Designing a nanobody against a bacterial metal-sensitive regulator

The target is a metal-sensitive transcriptional regulator from Gammaproteobacteria, or possibly one domain of it. The binding site is almost entirely helical, with hydrophobic side chains set among charged and polar ones.

Target sequence: MALRLKRAEGQIRGVLRMMENGDSCNDIAQQLAAARNALDRAFFEMMACRIESEIMTTPSDLEKHERVSEILKVLSKYA

Starting nanobody: QVQLVETGGGLVQAGGSLRLSCAASGNIPGDGIYGWFRQAPGKQRELVAAIVSESTTDYADSVKGRFTISRDNTKGSVYLQMNSLKPEDTAVYYCAAFGLTENGRIGAYWGRGTQVTVSS

Here is the predicted structure of the unmutated complex.
């Protein structure tokens, strides 16, 4: 999680440097897409971590299942 | 591209068993999340079972102890073993996968569904 966020942070800083240097829009867009992909990976890993945590720590089976179901709805919505 | 295909549905008498299979035809990362959903006529689609890893599973209360979700990582297949079936289990069952695509984007993939009908 933290390593993926640090990677995205560095890629965003790289985009800002490219803009200051007047690099091509295509090159800037490519680096920005890489940052977006790093954030998507972090988001998916966070949601998977939430599901595992709910399954292992929530004492009520009904509440656990409802929370897992909601997390999957969020993943489907933001896919 | 990821395509999911469900098989194993059909008509079965109450108390019987069925095994649903879900095959993926694309590249889904091994750390993806898989689920079986079902939708009965006039009802909303509901999560039946989910699997995050080989040992991390979740089940709806109505199927707990009767249904087992499993995954074969070598074949890239997901299964739902349904035992002690009841008429109220009658529904279209959908396989779903959630994961990162080859392009690094989040993907949510659904099969077309397979009918399960449980008669008394």
């Amino acid at each position: 999680m933290a390593l993926r966020l640090k990677r995205a942070e560095g890629q965003i800083r790289g985009v800002l440097r490219m803009m200051e240097n007047g690099d091509s829009c295509n090159d800037i867009a490519q680096q920005l897409a890489a940052a977006r992909n790093a954030l998507d990976r972090a988001f998916f890993e966070m949601m998977a971590c939430r599901i595992e945590s709910e399954i292992m720590t929530t004492p009520s089976d009904l509440e656990k299942h409802e929370r897992v179901s909601e997390i999957l709805k969020v993943l489907s919505k933001y896919a | 591209q990821v395509q999911l295909v469900e098989t194993g549905g059909g008509l079965v008498q109450a108390g019987g068993s069925l095994r649903l299979s879900c095959a993926a035809s694309g590249n889904i990362p091994g750390d993806g999340i898989y689920g079986w959903f079902r939708q009965a006529p006039g009802k909303q689609r509901e999560l039946v079972a989910a699997i995050v890893s080989e040992s991390t599973t979740d089940y709806a209360d109505s199927v707990k102890g009767r249904f087992t979700i499993s995954r074969d990582n070598t074949k890239g297949s997901v299964y739902l073993q349904m035992n002690s079936l009841k008429p109220e289990d009658t529904a279209v069952y959908y396989c779903a996968a959630f994961g990162l695509t080859e392009n690094g984007r989040i993907g949510a993939y659904w099969g077309r569904g397979t009918q399960v009908t449980v008669s008394s």

Numbering runs sequentially along each chain, not by an antibody scheme. All structures and binding changes here are computational predictions rather than observations. Each variant is compared with the baseline, the best design so far. Mutated residues always belong to the nanobody, and the residues they touch belong to the target.

What happens with Ile33 to Pro, Thr57 to Gly, Asp58 to Lys and Leu100 to Met? In CDR1, Ile33 rests on Phe44, Ala48 and Ile51. In CDR2, Thr57 grazes Ile55, while Asp58 meets Ile55 and Val68 and hydrogen bonds to His65. Leu100, in CDR3, lies against Arg41 and Phe44. The set is predicted to be severely damaging, and no reliable pose emerges. Proline and glycine may disturb the backbone, but no single mutation can be blamed.

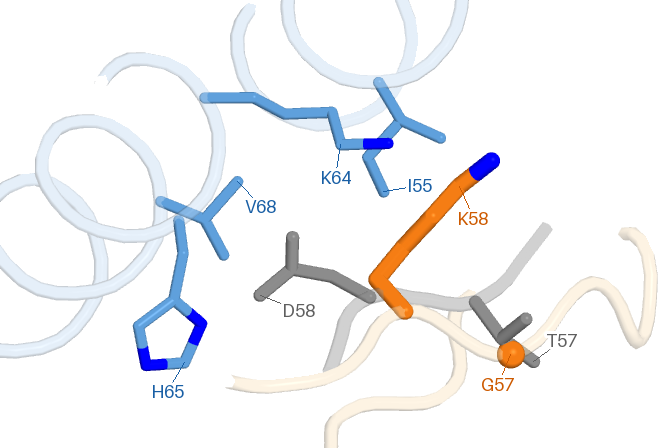
Asp58 to Lys and Thr57 to Gly, overlaid on the baseline pose near target Ile55, Lys64, His65 and Val68, with old side chains gray, new ones orange and target residues blue. Here and below, any dashes link polar atoms that lie close in one sampled model; the text goes by what most predictions agree on, which may be fewer bonds.

How about Asp58 to Val with Glu102 to Asp? Asp58 has its hydrogen bond to His65, whereas Glu102 in CDR3 makes no lasting contact. Predicted affinity falls sharply. Without a trustworthy pose, the contacts cannot say whether one mutation or the pairing is responsible.

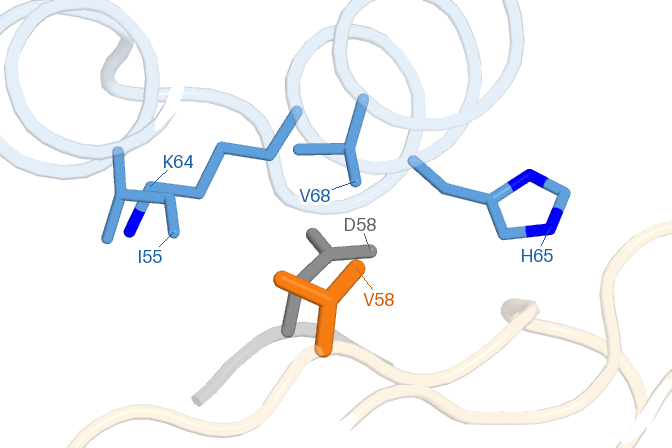
Asp58 to Val beside target Ile55, Lys64, His65 and Val68.

What do Thr57 to Ile and Ile106 to Glu do? Thr57 only brushes Ile55, while Ile106 in CDR3 sits among Asp40, Phe43, Phe44 and Ala79. The pair is predicted to be deleterious, and the binding mode becomes uncertain. Glutamate plausibly suffers from bringing a negative charge between aromatic rings and next to Asp40.

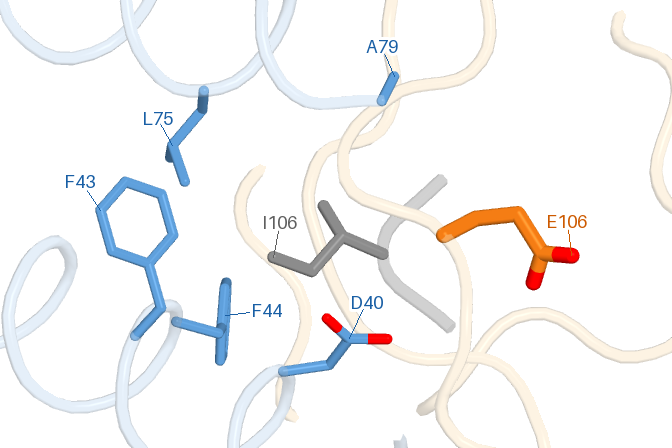
Ile106 to Glu among target Asp40, Phe43, Phe44 and Ala79.

How does Val52 to Leu fare alongside Gly107 to Ala? Val52 in CDR2 contacts Ile51 and Glu52, and Gly107 just reaches Ala79. This variant is predicted to be advantageous and becomes the baseline. Leu52 packs against Ala48 and Ile51, Ala107 still only skims Ala79, and the nanobody's Ile106 gains a backbone hydrogen bond to Asp40. Leucine may fit the hydrophobic patch better, or alanine may steady CDR3.

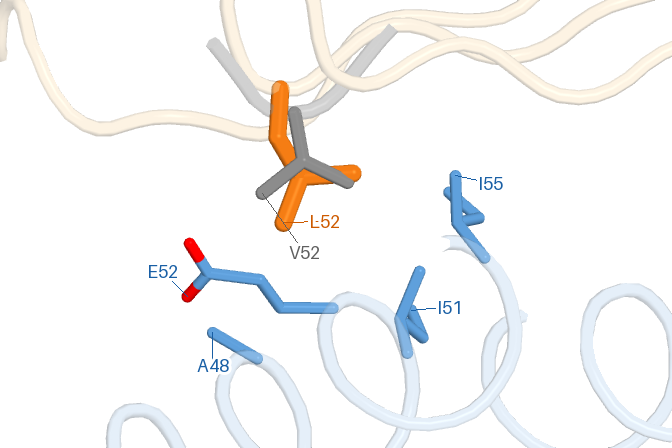
Val52 to Leu near target Ala48, Ile51, Glu52 and Ile55.

What follows from Thr56 to Ser and Ile106 to Leu? Thr56 leans on Glu52 and Ile55, while Ile106 now contacts Asp40, Phe43 and Ala79. Predicted affinity rises, and both mutations are carried forward. Ser56 hydrogen bonds to Glu52. Leu106 keeps the backbone bond to Asp40 and adds Phe44 and Tyr78, while neighboring Leu100 picks up Asp40. Leucine branches farther from the backbone than isoleucine, which may suit this aromatic cluster.

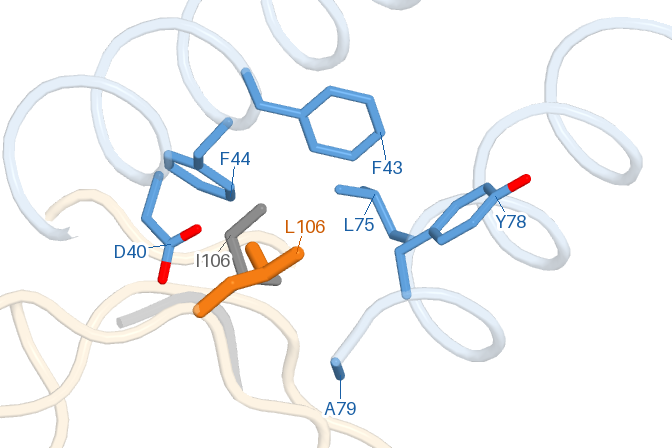
Ile106 to Leu with target Asp40, Phe43, Phe44, Tyr78 and Ala79.

Where do Gly32 to Leu and Ser56 to Leu lead? Gly32 lies at the edge of Phe44, and Ser56 bonds to Glu52. The change is predicted to be neutral, so the baseline stands. Leu32 finds no consistent partner, while Leu56 gives up the hydrogen bond and packs on Glu52, Ile55 and Met56. Nonpolar contact may compensate for the lost bond.

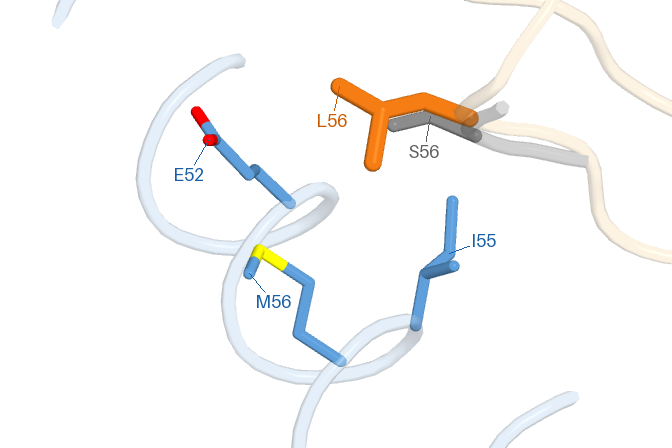
Ser56 to Leu beside target Glu52, Ile55 and Met56.

What about Tyr59 to Asn with Ala108 to Phe? Tyr59 in CDR2 grazes His65, and Ala108 in CDR3 rests on Ser76. The pair is predicted to be tolerated, with no gain to carry forward. Asn59 remains peripheral, and Phe108 adds Leu75. However, the nanobody's Phe98 trades Leu72 and Ser76 for Phe44 and Ala79, so the new ring seems to redistribute the packing more than improve it.

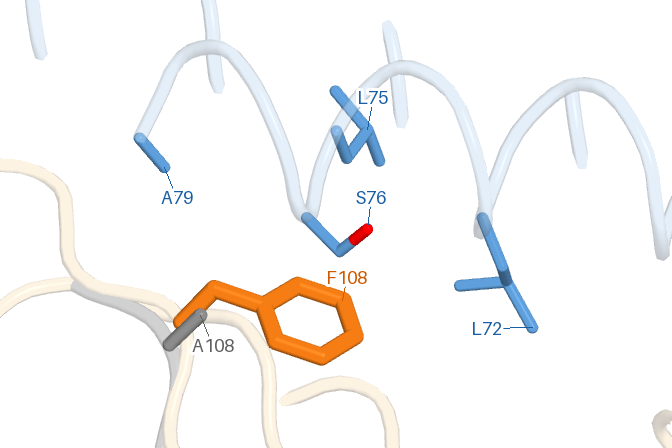
Ala108 to Phe near target Leu72, Leu75, Ser76 and Ala79.

What comes of Gly99 to His and Leu106 back to Ile? Gly99 brushes Phe44, while Leu106 occupies the aromatic cluster and bonds through its backbone to Asp40. Here predicted affinity falls. His99 makes little contact, Ile106 loses Asp40 and Tyr78, and Leu100 also lets go of Asp40. This supports leucine at 106, although the histidine may share the blame.

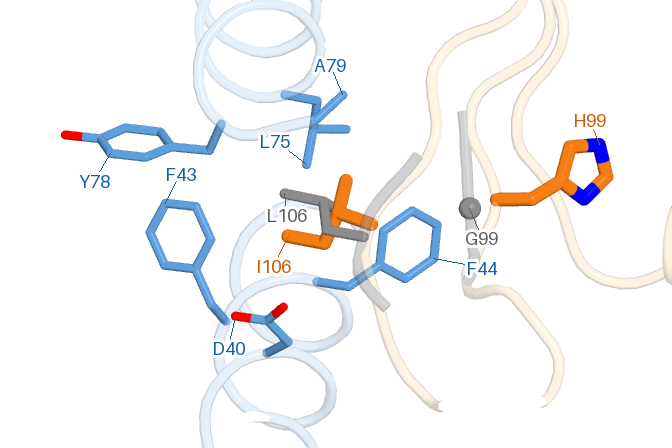
Leu106 to Ile and Gly99 to His by target Asp40, Phe43, Phe44 and Tyr78.

How do Tyr59 to Leu and Leu100 to Phe compare with the baseline? Tyr59 is marginal to His65, and Leu100 covers Asp40, Arg41 and Phe44. Predicted affinity holds steady, and neither mutation is kept. Leu59 stays marginal, Phe100 touches the same partners as leucine, and Leu106 exchanges Tyr78 for Leu75. Position 100 apparently has room for a ring but gains little from it.

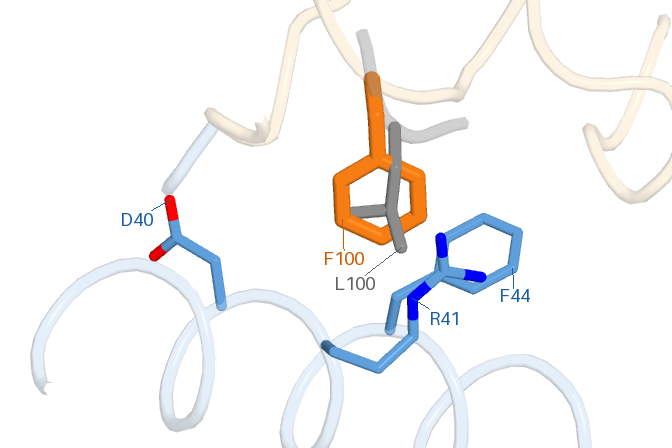
Leu100 to Phe against target Asp40, Arg41 and Phe44.

What if Leu100 to Val, Arg105 to Asp, Leu106 to Ile and Ala108 to Val come together? Leu100 and Leu106 both contact Asp40 and Phe44, and Ala108 meets Ser76. Arg105 lies against Arg36 and forms a salt bridge with Asp40. The combination is predicted to be strongly deleterious, with no dependable pose. Turning that salt bridge into a meeting of negative charges is one likely cost, though it is not isolated.

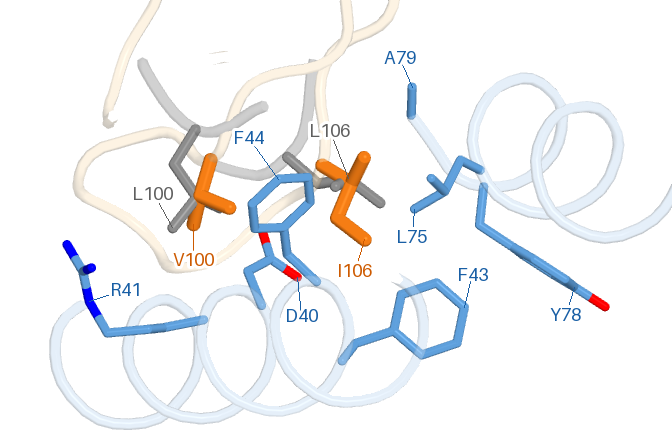
Leu106 to Ile and Leu100 to Val, overlaid on the baseline pose near target Asp40, Arg41, Phe43, Phe44 and Tyr78.

What is the effect of Gly32 to Phe, Ala50 to Arg, Leu100 to Gln and Leu106 to Tyr? Gly32 skims Phe44, Ala50 in CDR2 lightly touches Val68 and Leu72, and both leucines pack around Phe44. Predicted affinity falls steeply, and the model cannot place the nanobody with confidence. Arginine facing hydrophobic residues, polar glutamine at 100 and crowding by the new rings could all contribute.

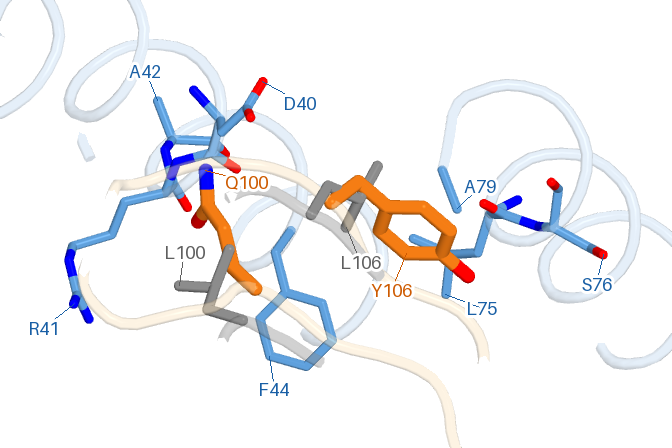
Leu106 to Tyr and Leu100 to Gln, overlaid on the baseline pose near target Asp40, Arg41, Phe44, Leu75 and Ala79.

How does the design respond to Asp58 to Ile and Phe98 to Val? Asp58 contacts Ile55, His65 and Val68, while Phe98 in CDR3 spans Leu72, Leu75 and Ser76. The pair is predicted to be very damaging and leaves the pose unresolved. Valine may be too short to cover the target's leucines, although the mutation at 58 could also matter.

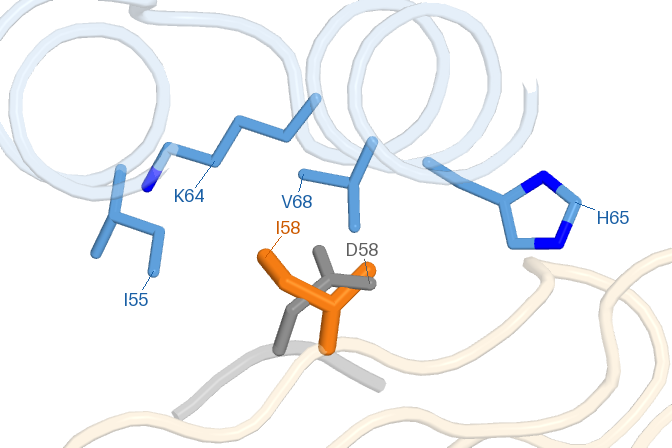
Asp58 to Ile near target Ile55, Lys64, His65 and Val68.

And Leu100 to Arg with Gly104 to Ser? Leu100 lies across Asp40, Arg41 and Phe44, and Gly104 sits just within reach of Asn37 and Asp40. Predicted affinity falls by a wide margin. Ser104 remains a glancing contact, but Arg100 loses Asp40 and Phe44 and ends up against Arg41. Charge repulsion and lost hydrophobic packing are the likely causes.

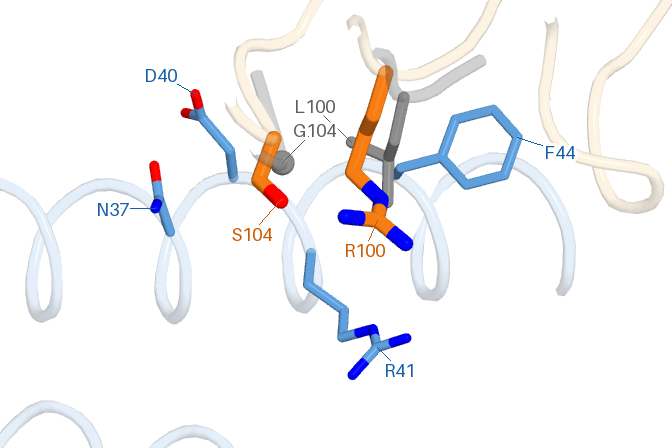
Leu100 to Arg and Gly104 to Ser by target Asn37, Asp40, Arg41 and Phe44.

What results from Leu52 to Ile, Asp58 to Tyr, Phe98 to Leu and Leu100 to Asn? In the baseline, these residues meet Ile51, the His65 patch, the Leu72 patch and Phe44, respectively. Together the mutations are predicted to be highly deleterious, and no convincing complex forms. Losing the ring at 98 and making 100 polar are reasonable suspects, but the effects cannot be separated.

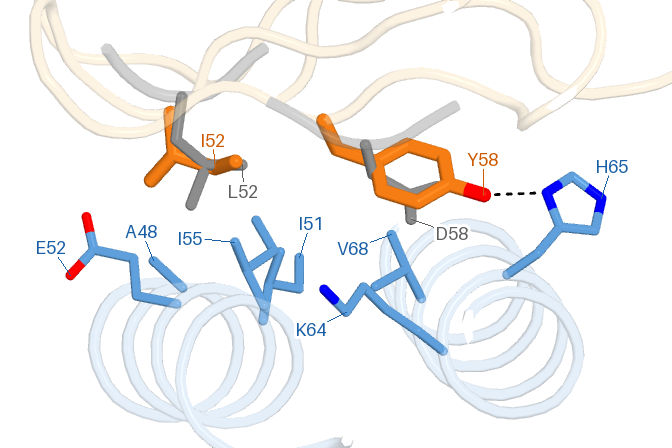
Asp58 to Tyr and Leu52 to Ile near target Ile51, Ile55, His65 and Val68.

What about Asp58 to Tyr, this time with Tyr59 to Lys, Gly99 to Ala and Leu100 to Val? Asp58 bonds to His65 and Leu100 packs on Asp40, Arg41 and Phe44, while Tyr59 and Gly99 only graze His65 and Phe44, respectively. The set is predicted to be neutral and is not adopted. Tyr58 keeps a hydrogen bond to His65 and adds Lys64, Val100 retains Arg41 and Phe44, and Lys59 and Ala99 contribute little contact. Framework residues Leu47 and Ala60 lose a backbone bond and a packing contact with His65, perhaps offsetting any gain. Tyr58 and Val100 are evidently acceptable in this company.

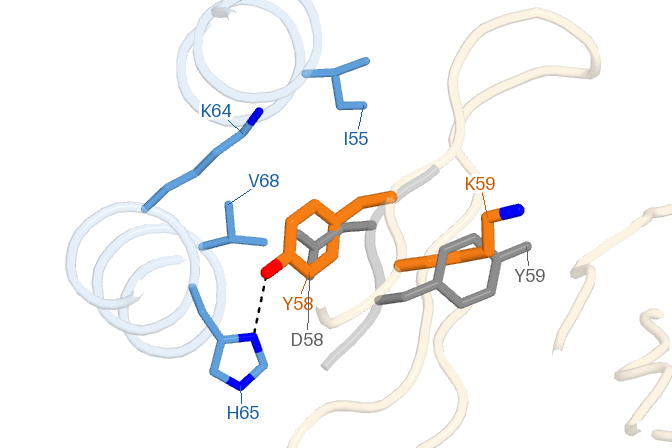
Asp58 to Tyr and Tyr59 to Lys near target Ile55, Lys64, His65 and Val68.

How do Leu52 to Ser and Gly99 to Ile fare? Leu52 rests on Ile51, and Gly99 is at the margin of Phe44. Predicted affinity falls greatly, with no credible pose to inspect. Serine probably leaves Ile51 poorly covered, and a bulky residue at 99 may distort CDR3.

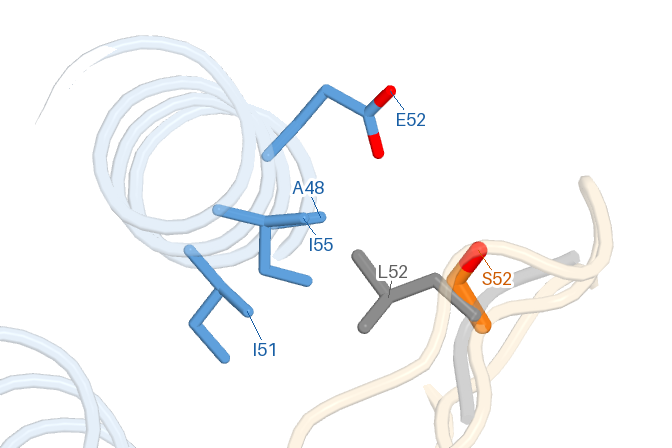
Leu52 to Ser, overlaid on the baseline pose near target Ala48, Ile51, Glu52 and Ile55.

What happens with Pro29 to Ser, Gly32 to Ala, Glu54 to Ser and Asp58 to Val? Pro29 and Glu54 have no regular partners, Gly32 brushes Phe44, and Asp58 meets Ile55, His65 and Val68. This variant is predicted to be beneficial and becomes the baseline. Ser54 hydrogen bonds to Glu52, and Val58 gives up the His65 hydrogen bond but keeps the packing and adds Lys64. Ser29 and Ala32 make only light contact, while nearby Asp31 now packs on Phe44. Replacing an acid near Glu52 with a hydrogen bond donor may help. Val58 also appeared in a much poorer variant, so its value seems to depend on context.

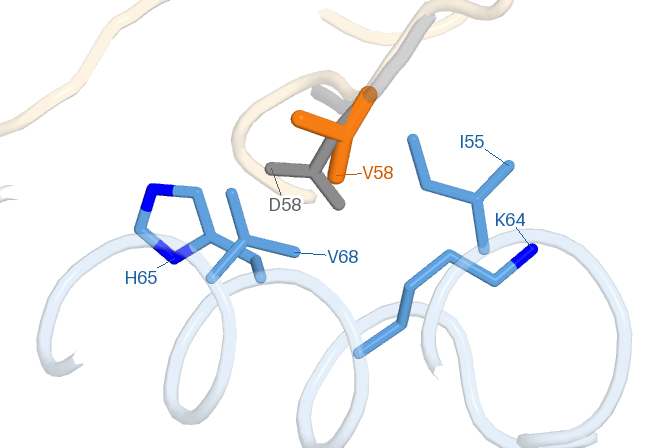
Asp58 to Val against target Ile55, Lys64, His65 and Val68.

That variant is the best overall. Its predicted affinity is far above the start's, though the modelled interface is only moderately confident. It carries Pro29 to Ser, Gly32 to Ala, Val52 to Leu, Glu54 to Ser, Thr56 to Ser, Asp58 to Val, Ile106 to Leu and Gly107 to Ala.

Final nanobody: QVQLVETGGGLVQAGGSLRLSCAASGNISGDAIYGWFRQAPGKQRELVAAILSSSSTVYADSVKGRFTISRDNTKGSVYLQMNSLKPEDTAVYYCAAFGLTENGRLAAYWGRGTQVTVSS

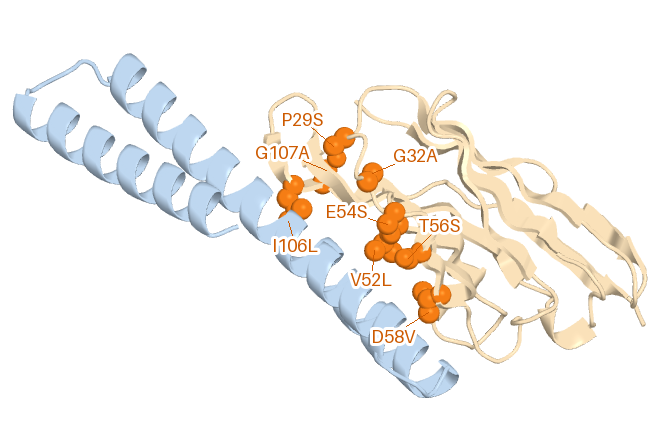
The final complex, with the target pale blue, the nanobody pale orange and side chains that differ from the start as orange spheres.

The predictions favor hydrophobic coverage of the target's helices. That means leucine at nanobody position 106 against Phe43, Phe44 and Tyr78, and a nonpolar residue at 100 over Phe44. Ile33 and Leu52 cover the stretch from Phe44 to Ile51, Phe98 covers Leu72 and Leu75, and framework Leu47 meets His65 and Leu72. Position 58 can hold aspartate, tyrosine or valine, depending on the other mutations.

Around this core, the favored design offers serines at 54 and 56 to the target's Glu52, Arg105 to its Asp40, and backbone hydrogen bonds to its Asn37, Asp40 and His65. Since mutations always came in groups, the warnings are inferences: avoid charged or polar residues at 100 and 106, an acid at 105, bulk at 99, and smaller side chains at 52 and 98.